# A nanobody against a Planctomycetota STAS domain

The target is a STAS domain-containing protein from Planctomycetota.

Target sequence: MSLKDWSDNIILAELQDDPLFSDDLNSLHESVERRGGCHVVLDFAAVNYLNSSNIAKLLKLRKMMTSTALGKLRLCGIKTGVWGVFLVTGLDKIFDFCDDVPSGLASVQLS

Starting nanobody, numbered sequentially along the chain: QVQLQESGGGLVQPGGSLRLSCAASGTTIGDNALGWYRQAPGKERELVASIFDGGITFYAESVEGRFTISRDNVKNTLYLQMNSLKPEDTAMYYCRDIENDSWGQGTQVTVSS

Predicted structure:
């Protein structure tokens, strides 16, 4: 129950460490593809660890959403310990971040 | 299946330059997240540079200002231009399609006086 239909066009994914992270990202990719697009807010508040497979799945999701202009993607609530992974890989340059889920939800509704 | 083949390695003197190429087959590399990694003897494989869609690039601190990552989508090829080479750049260099987690077999770069 980590994926929630916040609204008709917004999915909130409450992520957790592997193996649940991978399961949720796989399900999310399928859901966005099946819907033909929507906004996605990823909640990292319960994520303590990222591995290379997790990163590959995040990049695949981003590519799908960016290349088809299907919707906005926001990564929220990243803990200090995990933020280092984004910095040393350059991922901080290509994703959009918010401090928390309410901020992320507000940001995908703007435009 | 994505297949990656590196080339352009060799022996070079300190201060010299090399250009590595990574030819891809089995799919288009398009806007995939791609990277160059290196592994020196007895060391862990480390990221050297990466390139993302829209031309956004990242470089490890040890190579920033000296190395340039680029891609040519017509040739389906990733490049690494290496300038001002130092002995510590000596390593086996690998290209990687980060999104498909595919690696090449590597090309040796040796910087020696």
């Amino acid at each position: 129950m980590s994926l929630k239909d916040w609204s008709d066009n917004i999915i909130l994914a409450e992520l957790q460490d592997d193996p649940l992270f991978s399961d949720d990202l796989n399900s999310l990719h399928e859901s966005v593809e099946r819907r033909g697009g929507c906004h996605v807010v990823l909640d990292f508040a319960a994520v303590n660890y990222l591995n290379s497979s997790n990163i590959a799945k995040l990049l695949k999701l981003r590519k799908m959403m960016t290349s088809t202009a299907l919707g906005k993607l926001r990564l929220c609530g990243i803990k200090t310990g995990v933020w280092g992974v984004f910095l040393v890989t350059g991922l901080d340059k290509i994703f959009d971040f918010c401090d928390d889920v309410p901020s992320g939800l507000a940001s995908v509704q703007l435009s | 299946q994505v297949q990656l083949q590196e080339s352009g390695g060799g022996l070079v003197q300190p201060g010299g330059s090399l250009r590595l190429s990574c030819a891809a087959s089995g799919t288009t590399i398009g806007d995939n997240a791609l990277g160059w990694y290196r592994q020196a003897p007895g060391k862990e494989r480390e990221l050297v540079a990466s390139i993302f869609d829209g031309g956004i690039t990242f470089y490890a601190e040890s190579v920033e200002g000296r190395f340039t990552i680029s891609r040519d989508n017509v040739k389906n090829t990733l490049y690494l231009q290496m300038n001002s080479l130092k002995p510590e750049d000596t390593a086996m260099y690998y290209c990687r399609d980060i999104e498909n987690d595919s690696w090449g077999q590597g090309t040796q770069v040796t910087v020696s006086s």

Every structure and every effect on binding described here comes from computation, not from measurement.

## CDR2 and the surface around Thr89

The first mutant combines D53Y and F58S, both in the nanobody's CDR2, and scores below the starting design. Originally, Asp53 forms a salt bridge with the target's Arg62, and Phe58 lies against the target's Val88, Thr89 and Gly90. The mutant cannot be placed reliably on the target, so its contacts are unknown and neither swap can be singled out. The starting design remains the incumbent, the best so far.

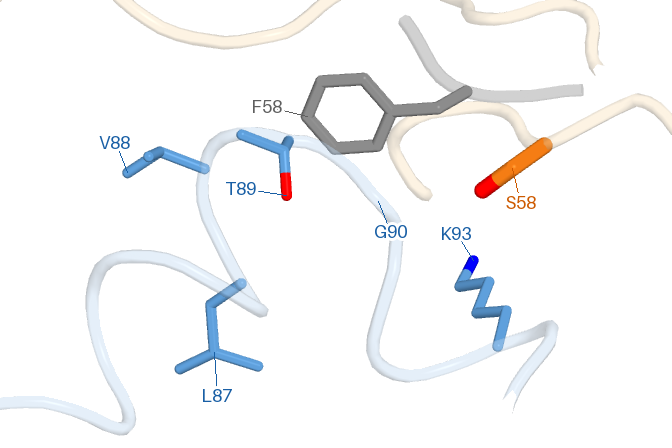
F58S near the target's Leu87 to Gly90 and Lys93, with the old side chain gray, the new one orange and target residues blue. The close-ups each come from a single predicted structure, whose polar contacts are dashed; the text counts only contacts that most of the models share.

S50N, also in CDR2, is predicted to improve binding greatly. Ser50 only grazes the target's Thr89, whereas Asn50 hydrogen-bonds to that residue's backbone. The longer amide side chain probably reaches a polar group that the short hydroxyl cannot. Over in CDR3, Asp101 also gains a hydrogen bond to the target's Ser52, so the benefit may extend beyond the swapped position. Asn50 is carried forward.

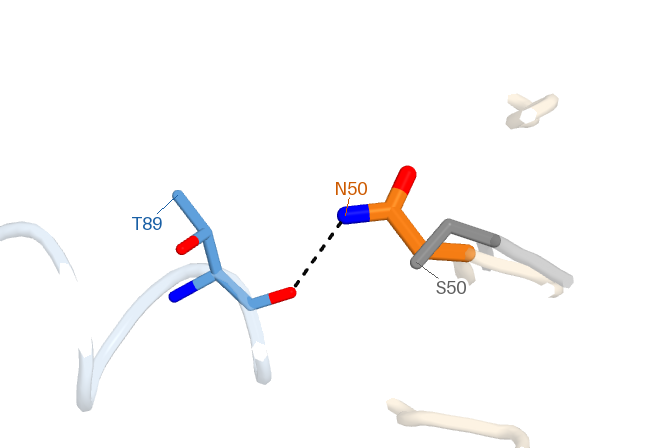
S50N beside the target's Thr89.

With F52W, the predicted effect is strongly negative. The incumbent's Phe52 rests on a nonpolar patch formed by the target's Gly90, Leu91 and Ile94. Trp52 keeps these partners and reaches the target's Leu59 too, but the nanobody's Ala33 loses its own contact with that leucine. The larger indole seems to crowd a site that a phenyl ring already fills. Phe52 stays.

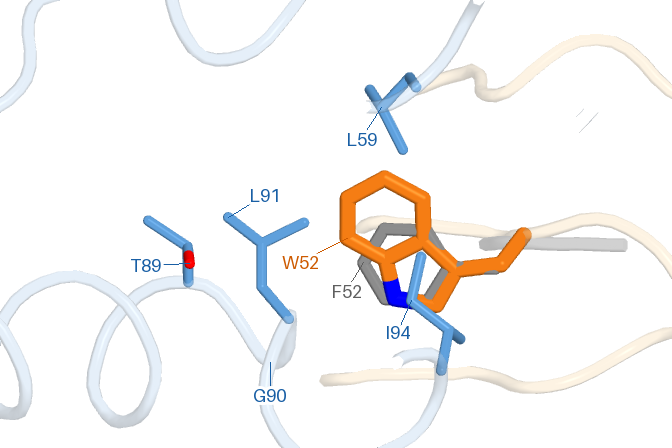
F52W among the target's Leu59, Thr89, Gly90, Leu91 and Ile94.

F58Y makes a poorer predicted binder than the incumbent. Where Phe58 covers the target's Val88, Thr89 and Gly90, Tyr58 retains only a faint contact with Gly90. The added hydroxyl may be hard to accommodate, shifting the ring off the surface. The swap is dropped.

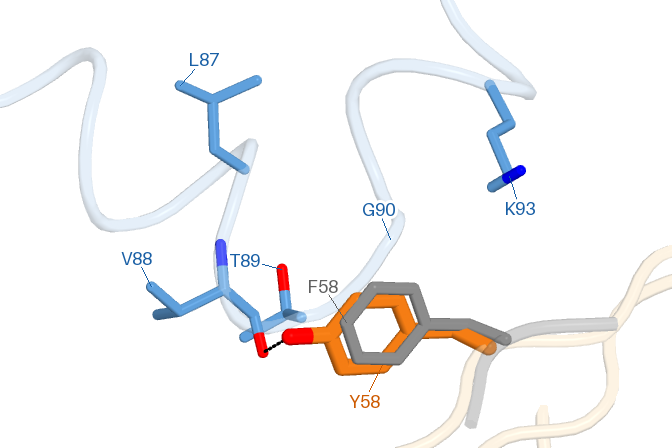
F58Y next to the target's Leu87 to Gly90 and Lys93.

F58A, at the same position, scores above the incumbent. Ala58 merely brushes the target's Thr89, Gly90 and Lys93, but the nanobody's framework residue Leu47 now settles against Val88, one of the ring's former partners. Removing bulk plausibly lets the framework approach the target, which would also fit the poorer result with tyrosine. A residue can make contacts without being the best occupant of its position. Ala58 joins Asn50 in the incumbent.

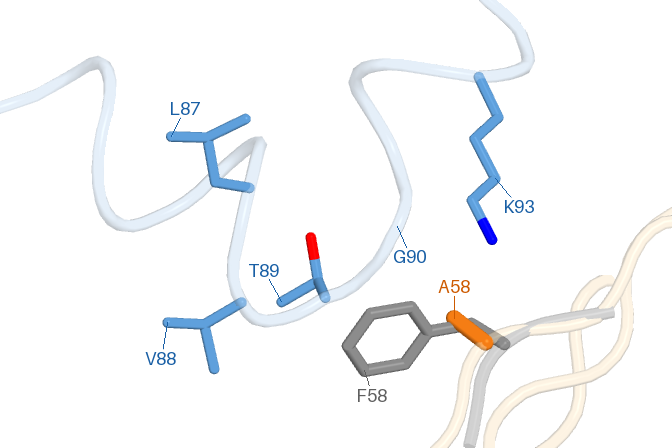
F58A alongside the target's Leu87 to Gly90 and Lys93.

## Polar contacts of CDR2 and CDR3

Pairing T57V in CDR2 with D101A in CDR3 gives a mutant far inferior by the score. Val57 preserves the hydrogen bond that Thr57 makes to the target's Lys93, as expected for a bond made through the nanobody's backbone. Ala101, however, loses the aspartate's hydrogen bond to the target's Ser52 and finds no stable partner. That loss is the more visible explanation, although the pair does not separate the two effects. Neither swap is kept.

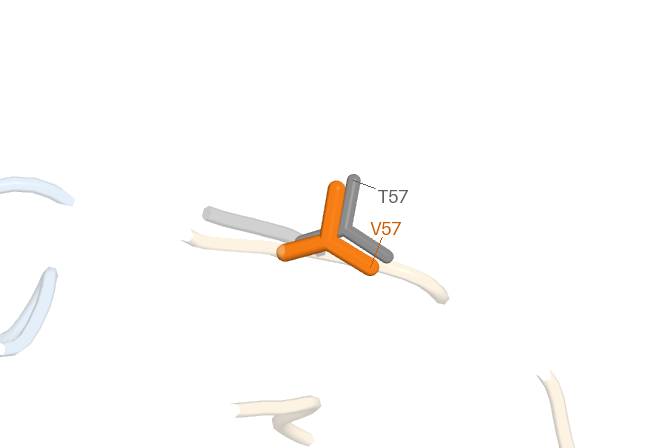
T57V, with no target residue close enough to be drawn.

D53L is predicted to impair binding severely. Leu53 gives up the salt bridge to the target's Arg62 and leans on its Thr66 instead. The nanobody's Asp31 gains a contact with the target's Lys63, but Leu47 leaves Val88 and Asp101 loses its bond to Ser52. Such scattered changes suggest that the salt bridge helps set the orientation of the whole nanobody. Asp53 is retained.

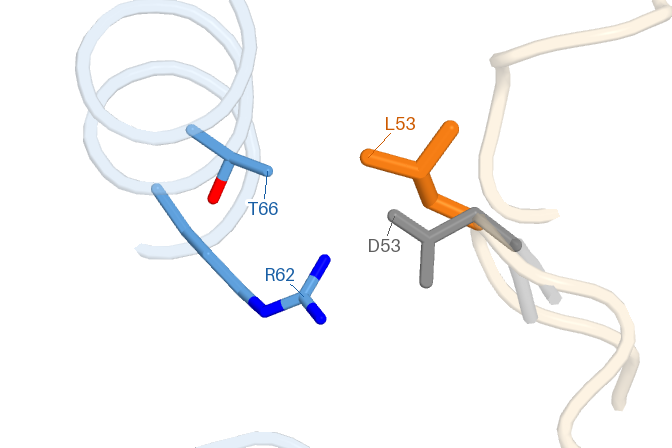
D53L with the target's Arg62 and Thr66.

The double mutant D53Y and D101N falls far below the incumbent in score. Tyr53 lies against the target's Arg62 but cannot pair with its charge, and Asn101 keeps only a glancing contact with the target's Ser52. Asparagine is nearly the same shape as aspartate, though its neutral amide is a weaker hydrogen-bond acceptor. Either lost interaction could account for the drop, and both aspartates stay.

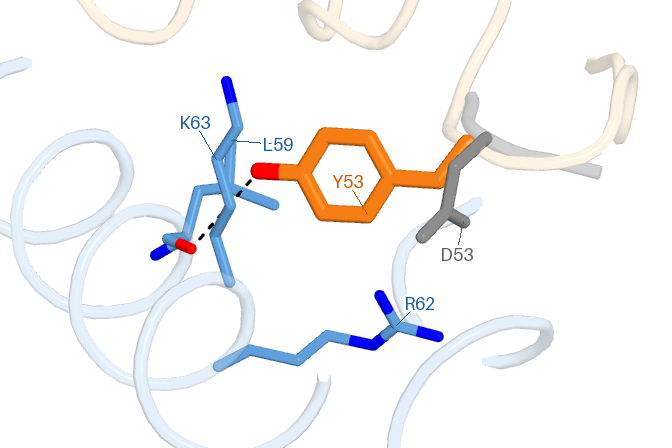
D53Y near the target's Leu59, Arg62 and Lys63.

## CDR1 and CDR3 along the Ser52 to Lys63 stretch

Together, N32E in CDR1 and I98L in CDR3 make a better predicted binder. The hydrogen bond from Asn32 to the target's Lys63 becomes a salt bridge with Glu32, while Leu98 sits against the target's Leu59 just as Ile98 does. The added charge pairing is an appealing explanation, but leucine's different branching could also improve the fit, so the credit belongs to the pair. Both swaps enter the incumbent.

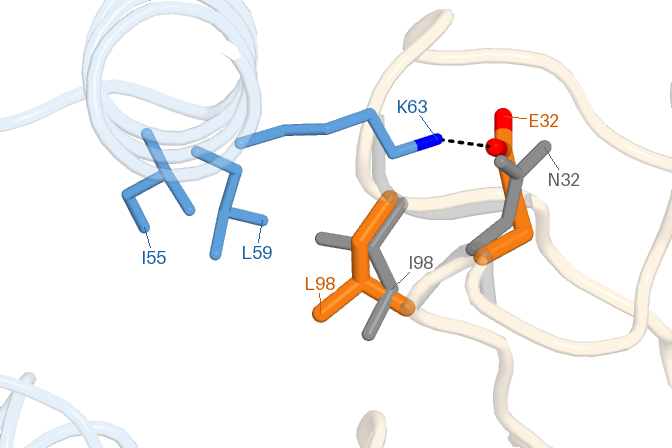
I98L and N32E with the target's Ile55, Leu59 and Lys63.

E32R has a large negative predicted effect. The Glu32 salt bridge to the target's Lys63 disappears, Arg32 hardly meets the lysine, and the framework's Leu47 loses contact with the target's Val88. Placing a positive charge beside a lysine probably adds repulsion to the loss of attraction. Glu32 is kept.

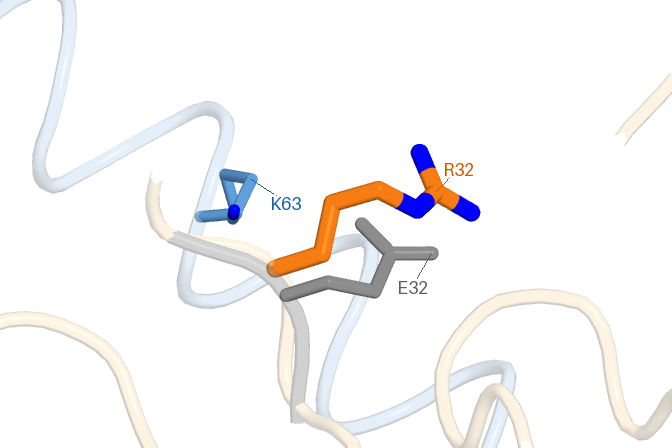
E32R beside the target's Lys63.

By the score, D101Y in CDR3 is much inferior to the incumbent. Asp101 both rests against the target's Ser52 and hydrogen-bonds to it, whereas Tyr101 keeps the contact without the bond. This single swap shows that position 101 matters in its own right. It seems to need a compact, strong acceptor, which is consistent with the alanine and asparagine double mutants. Asp101 remains.

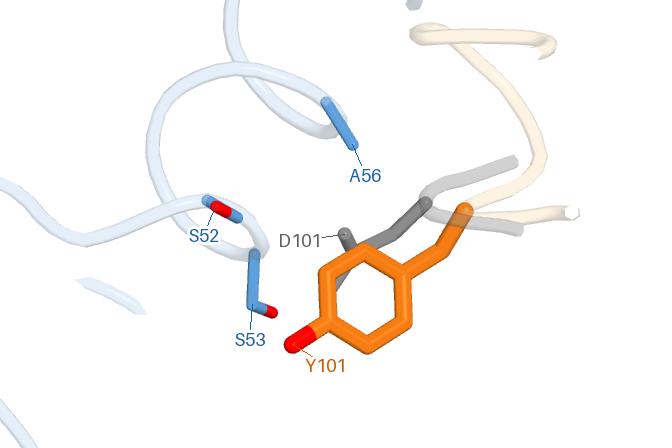
D101Y near the target's Ser52, Ser53 and Ala56.

The CDR1 swap D31Y is predicted to impair binding. In the incumbent, Asp31 forms its own salt bridge with the target's Lys63, and Tyr31 only skims that residue. The nanobody's Glu99 gains some packing against the lysine, but apparently too little to make up for the missing charge pair. The incumbent is unchanged.

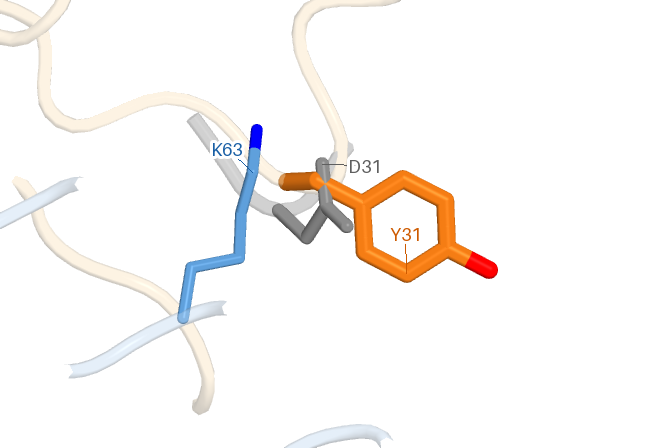
D31Y next to the target's Lys63.

L98P, in CDR3, scores far below the incumbent. Leu98 makes a hydrophobic contact with the target's Leu59, but the proline mutant yields no trustworthy pose to compare it with. Proline shortens the side chain, restricts the backbone and removes an amide hydrogen, so it may distort the loop that also carries Glu99 and Asp101. Leu98 stays.

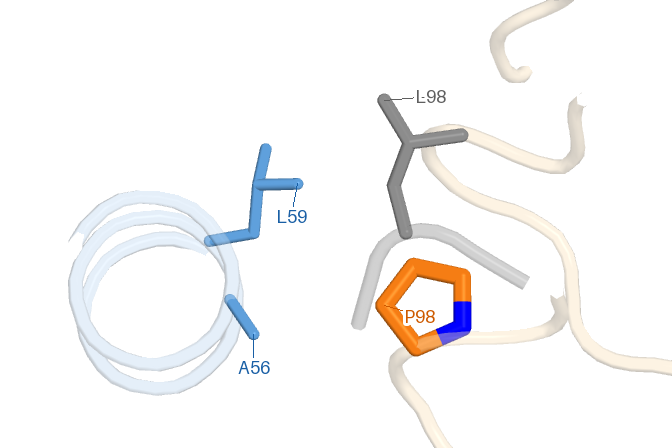
L98P with the target's Ala56 and Leu59.

Combining D31E and E32L in CDR1 produces a poorer predicted binder. Both positions lose their salt bridges to the target's Lys63 and stay only loosely in touch with it. The nanobody's Asn100 gains a hydrogen bond to the target's Lys60, while Ala33 comes away from Leu59. Glu31 loses its bridge despite keeping the charge, which may reflect its extra length or the change next door. Neither swap is carried forward.

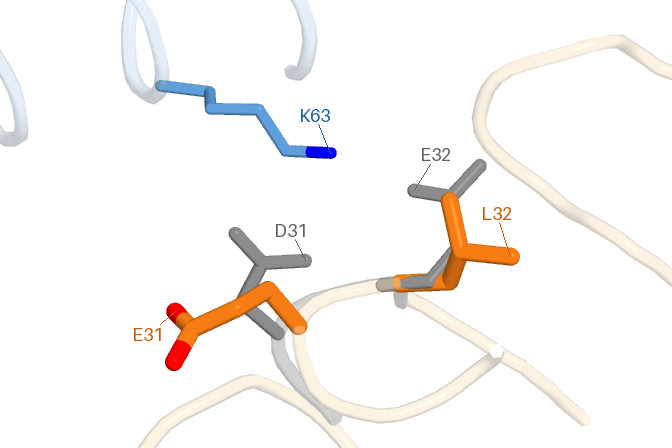
D31E and E32L around the target's Lys63.

## Around Arg62 and Lys63

On its own, D53Y is inferior to the incumbent by the score. Tyr53 makes only marginal contact with the target's Arg62, and a new backbone hydrogen bond between the nanobody's Asp31 and the target's Lys63 does not appear to compensate. The swap may therefore have contributed to both earlier double-mutant results, although those had different backgrounds. As with leucine, the likely cost is the lost salt bridge, and Asp53 stays.

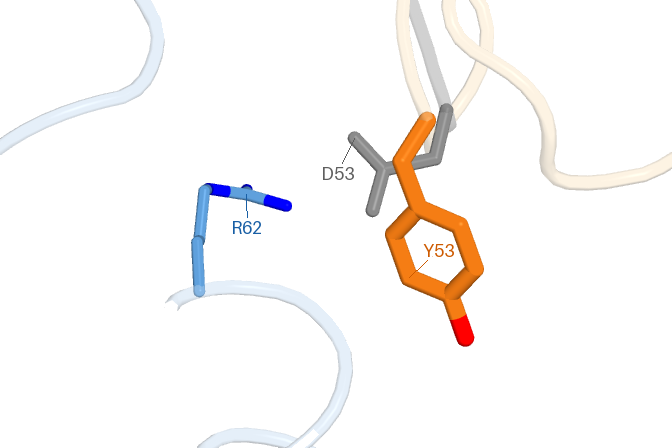
D53Y beside the target's Arg62.

For E99H in CDR3, the predicted effect is negative and large. Glu99 does two jobs, lying against the target's Leu59 and forming a salt bridge with its Lys63. A largely neutral histidine ring would be unlikely to reproduce that combination, but the mutant's placement is too uncertain to show what happens. Glu99 is retained.

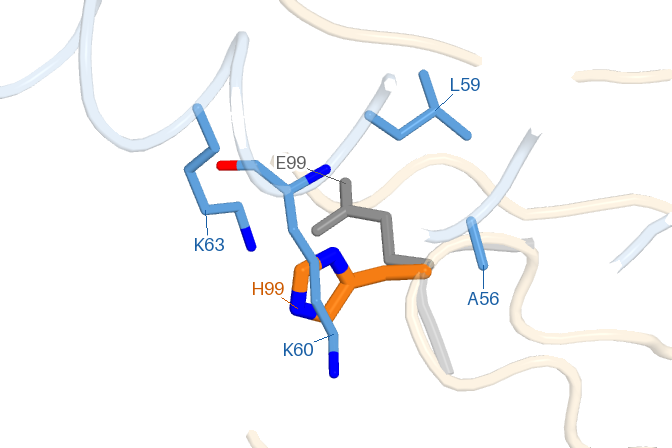
E99H, laid onto the earlier design's pose, near the target's Ala56, Leu59, Lys60 and Lys63.

D31G in CDR1 is a much poorer predicted binder than the incumbent. Glycine removes the carboxylate that pairs with the target's Lys63, and no dependable pose emerges. Tyrosine also loses that salt bridge at a smaller cost, so glycine may do additional harm by making the loop more flexible. The swap is discarded.

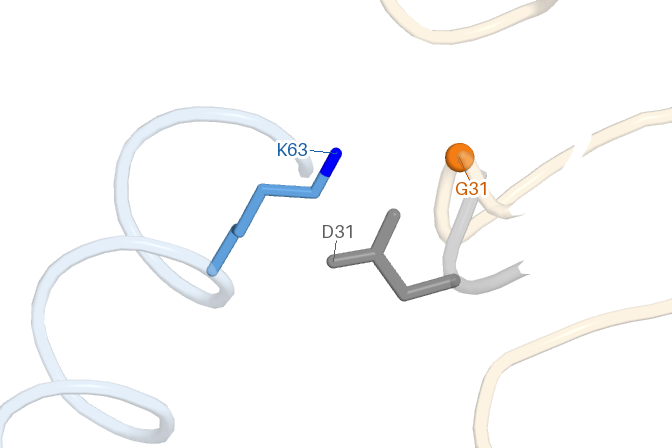
D31G, laid onto the earlier design's pose, beside the target's Lys63.

## The assembled interface

The best design overall carries N32E, S50N, F58A and I98L. It scores far above the starting nanobody, and its interface is predicted with confidence.

Final sequence: QVQLQESGGGLVQPGGSLRLSCAASGTTIGDEALGWYRQAPGKERELVANIFDGGITAYAESVEGRFTISRDNVKNTLYLQMNSLKPEDTAMYYCRDLENDSWGQGTQVTVSS

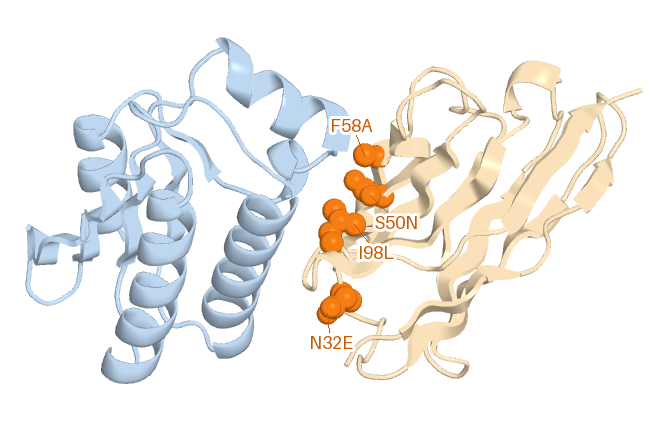
The whole final complex, with the target pale blue, the nanobody pale orange and the side chains that differ from the start as orange spheres.

The predictions favor a binder that meets this mostly helical surface with acidic side chains around a nonpolar center. The nanobody's Asp31, Glu32 and Glu99 surround the target's Lys63, Asp53 pairs with Arg62, and Asp101 hydrogen-bonds to Ser52. Each of these positions does best with its carboxylate.

In the center, the modelled preference is for moderate size. The nanobody's Phe52 covers the target's Gly90, Leu91 and Ile94, while Ala33 and the aliphatic Leu98 meet Leu59. Alongside them, Ile56 lies against the target's Lys93 and Ile94, and the backbone of Thr57 bonds to Lys93. Position 50 favors asparagine, which reaches the backbone of the target's Thr89. Position 58 favors alanine, apparently leaving room for the framework's Leu47 to meet Val88.

The predictions argue against neutralizing the acidic positions, placing a positive charge at 32, enlarging the ring at 52, keeping an aromatic at 58, or putting glycine at 31 or proline at 98. On this target, a new nonpolar contact is not predicted to make up for a lost salt bridge.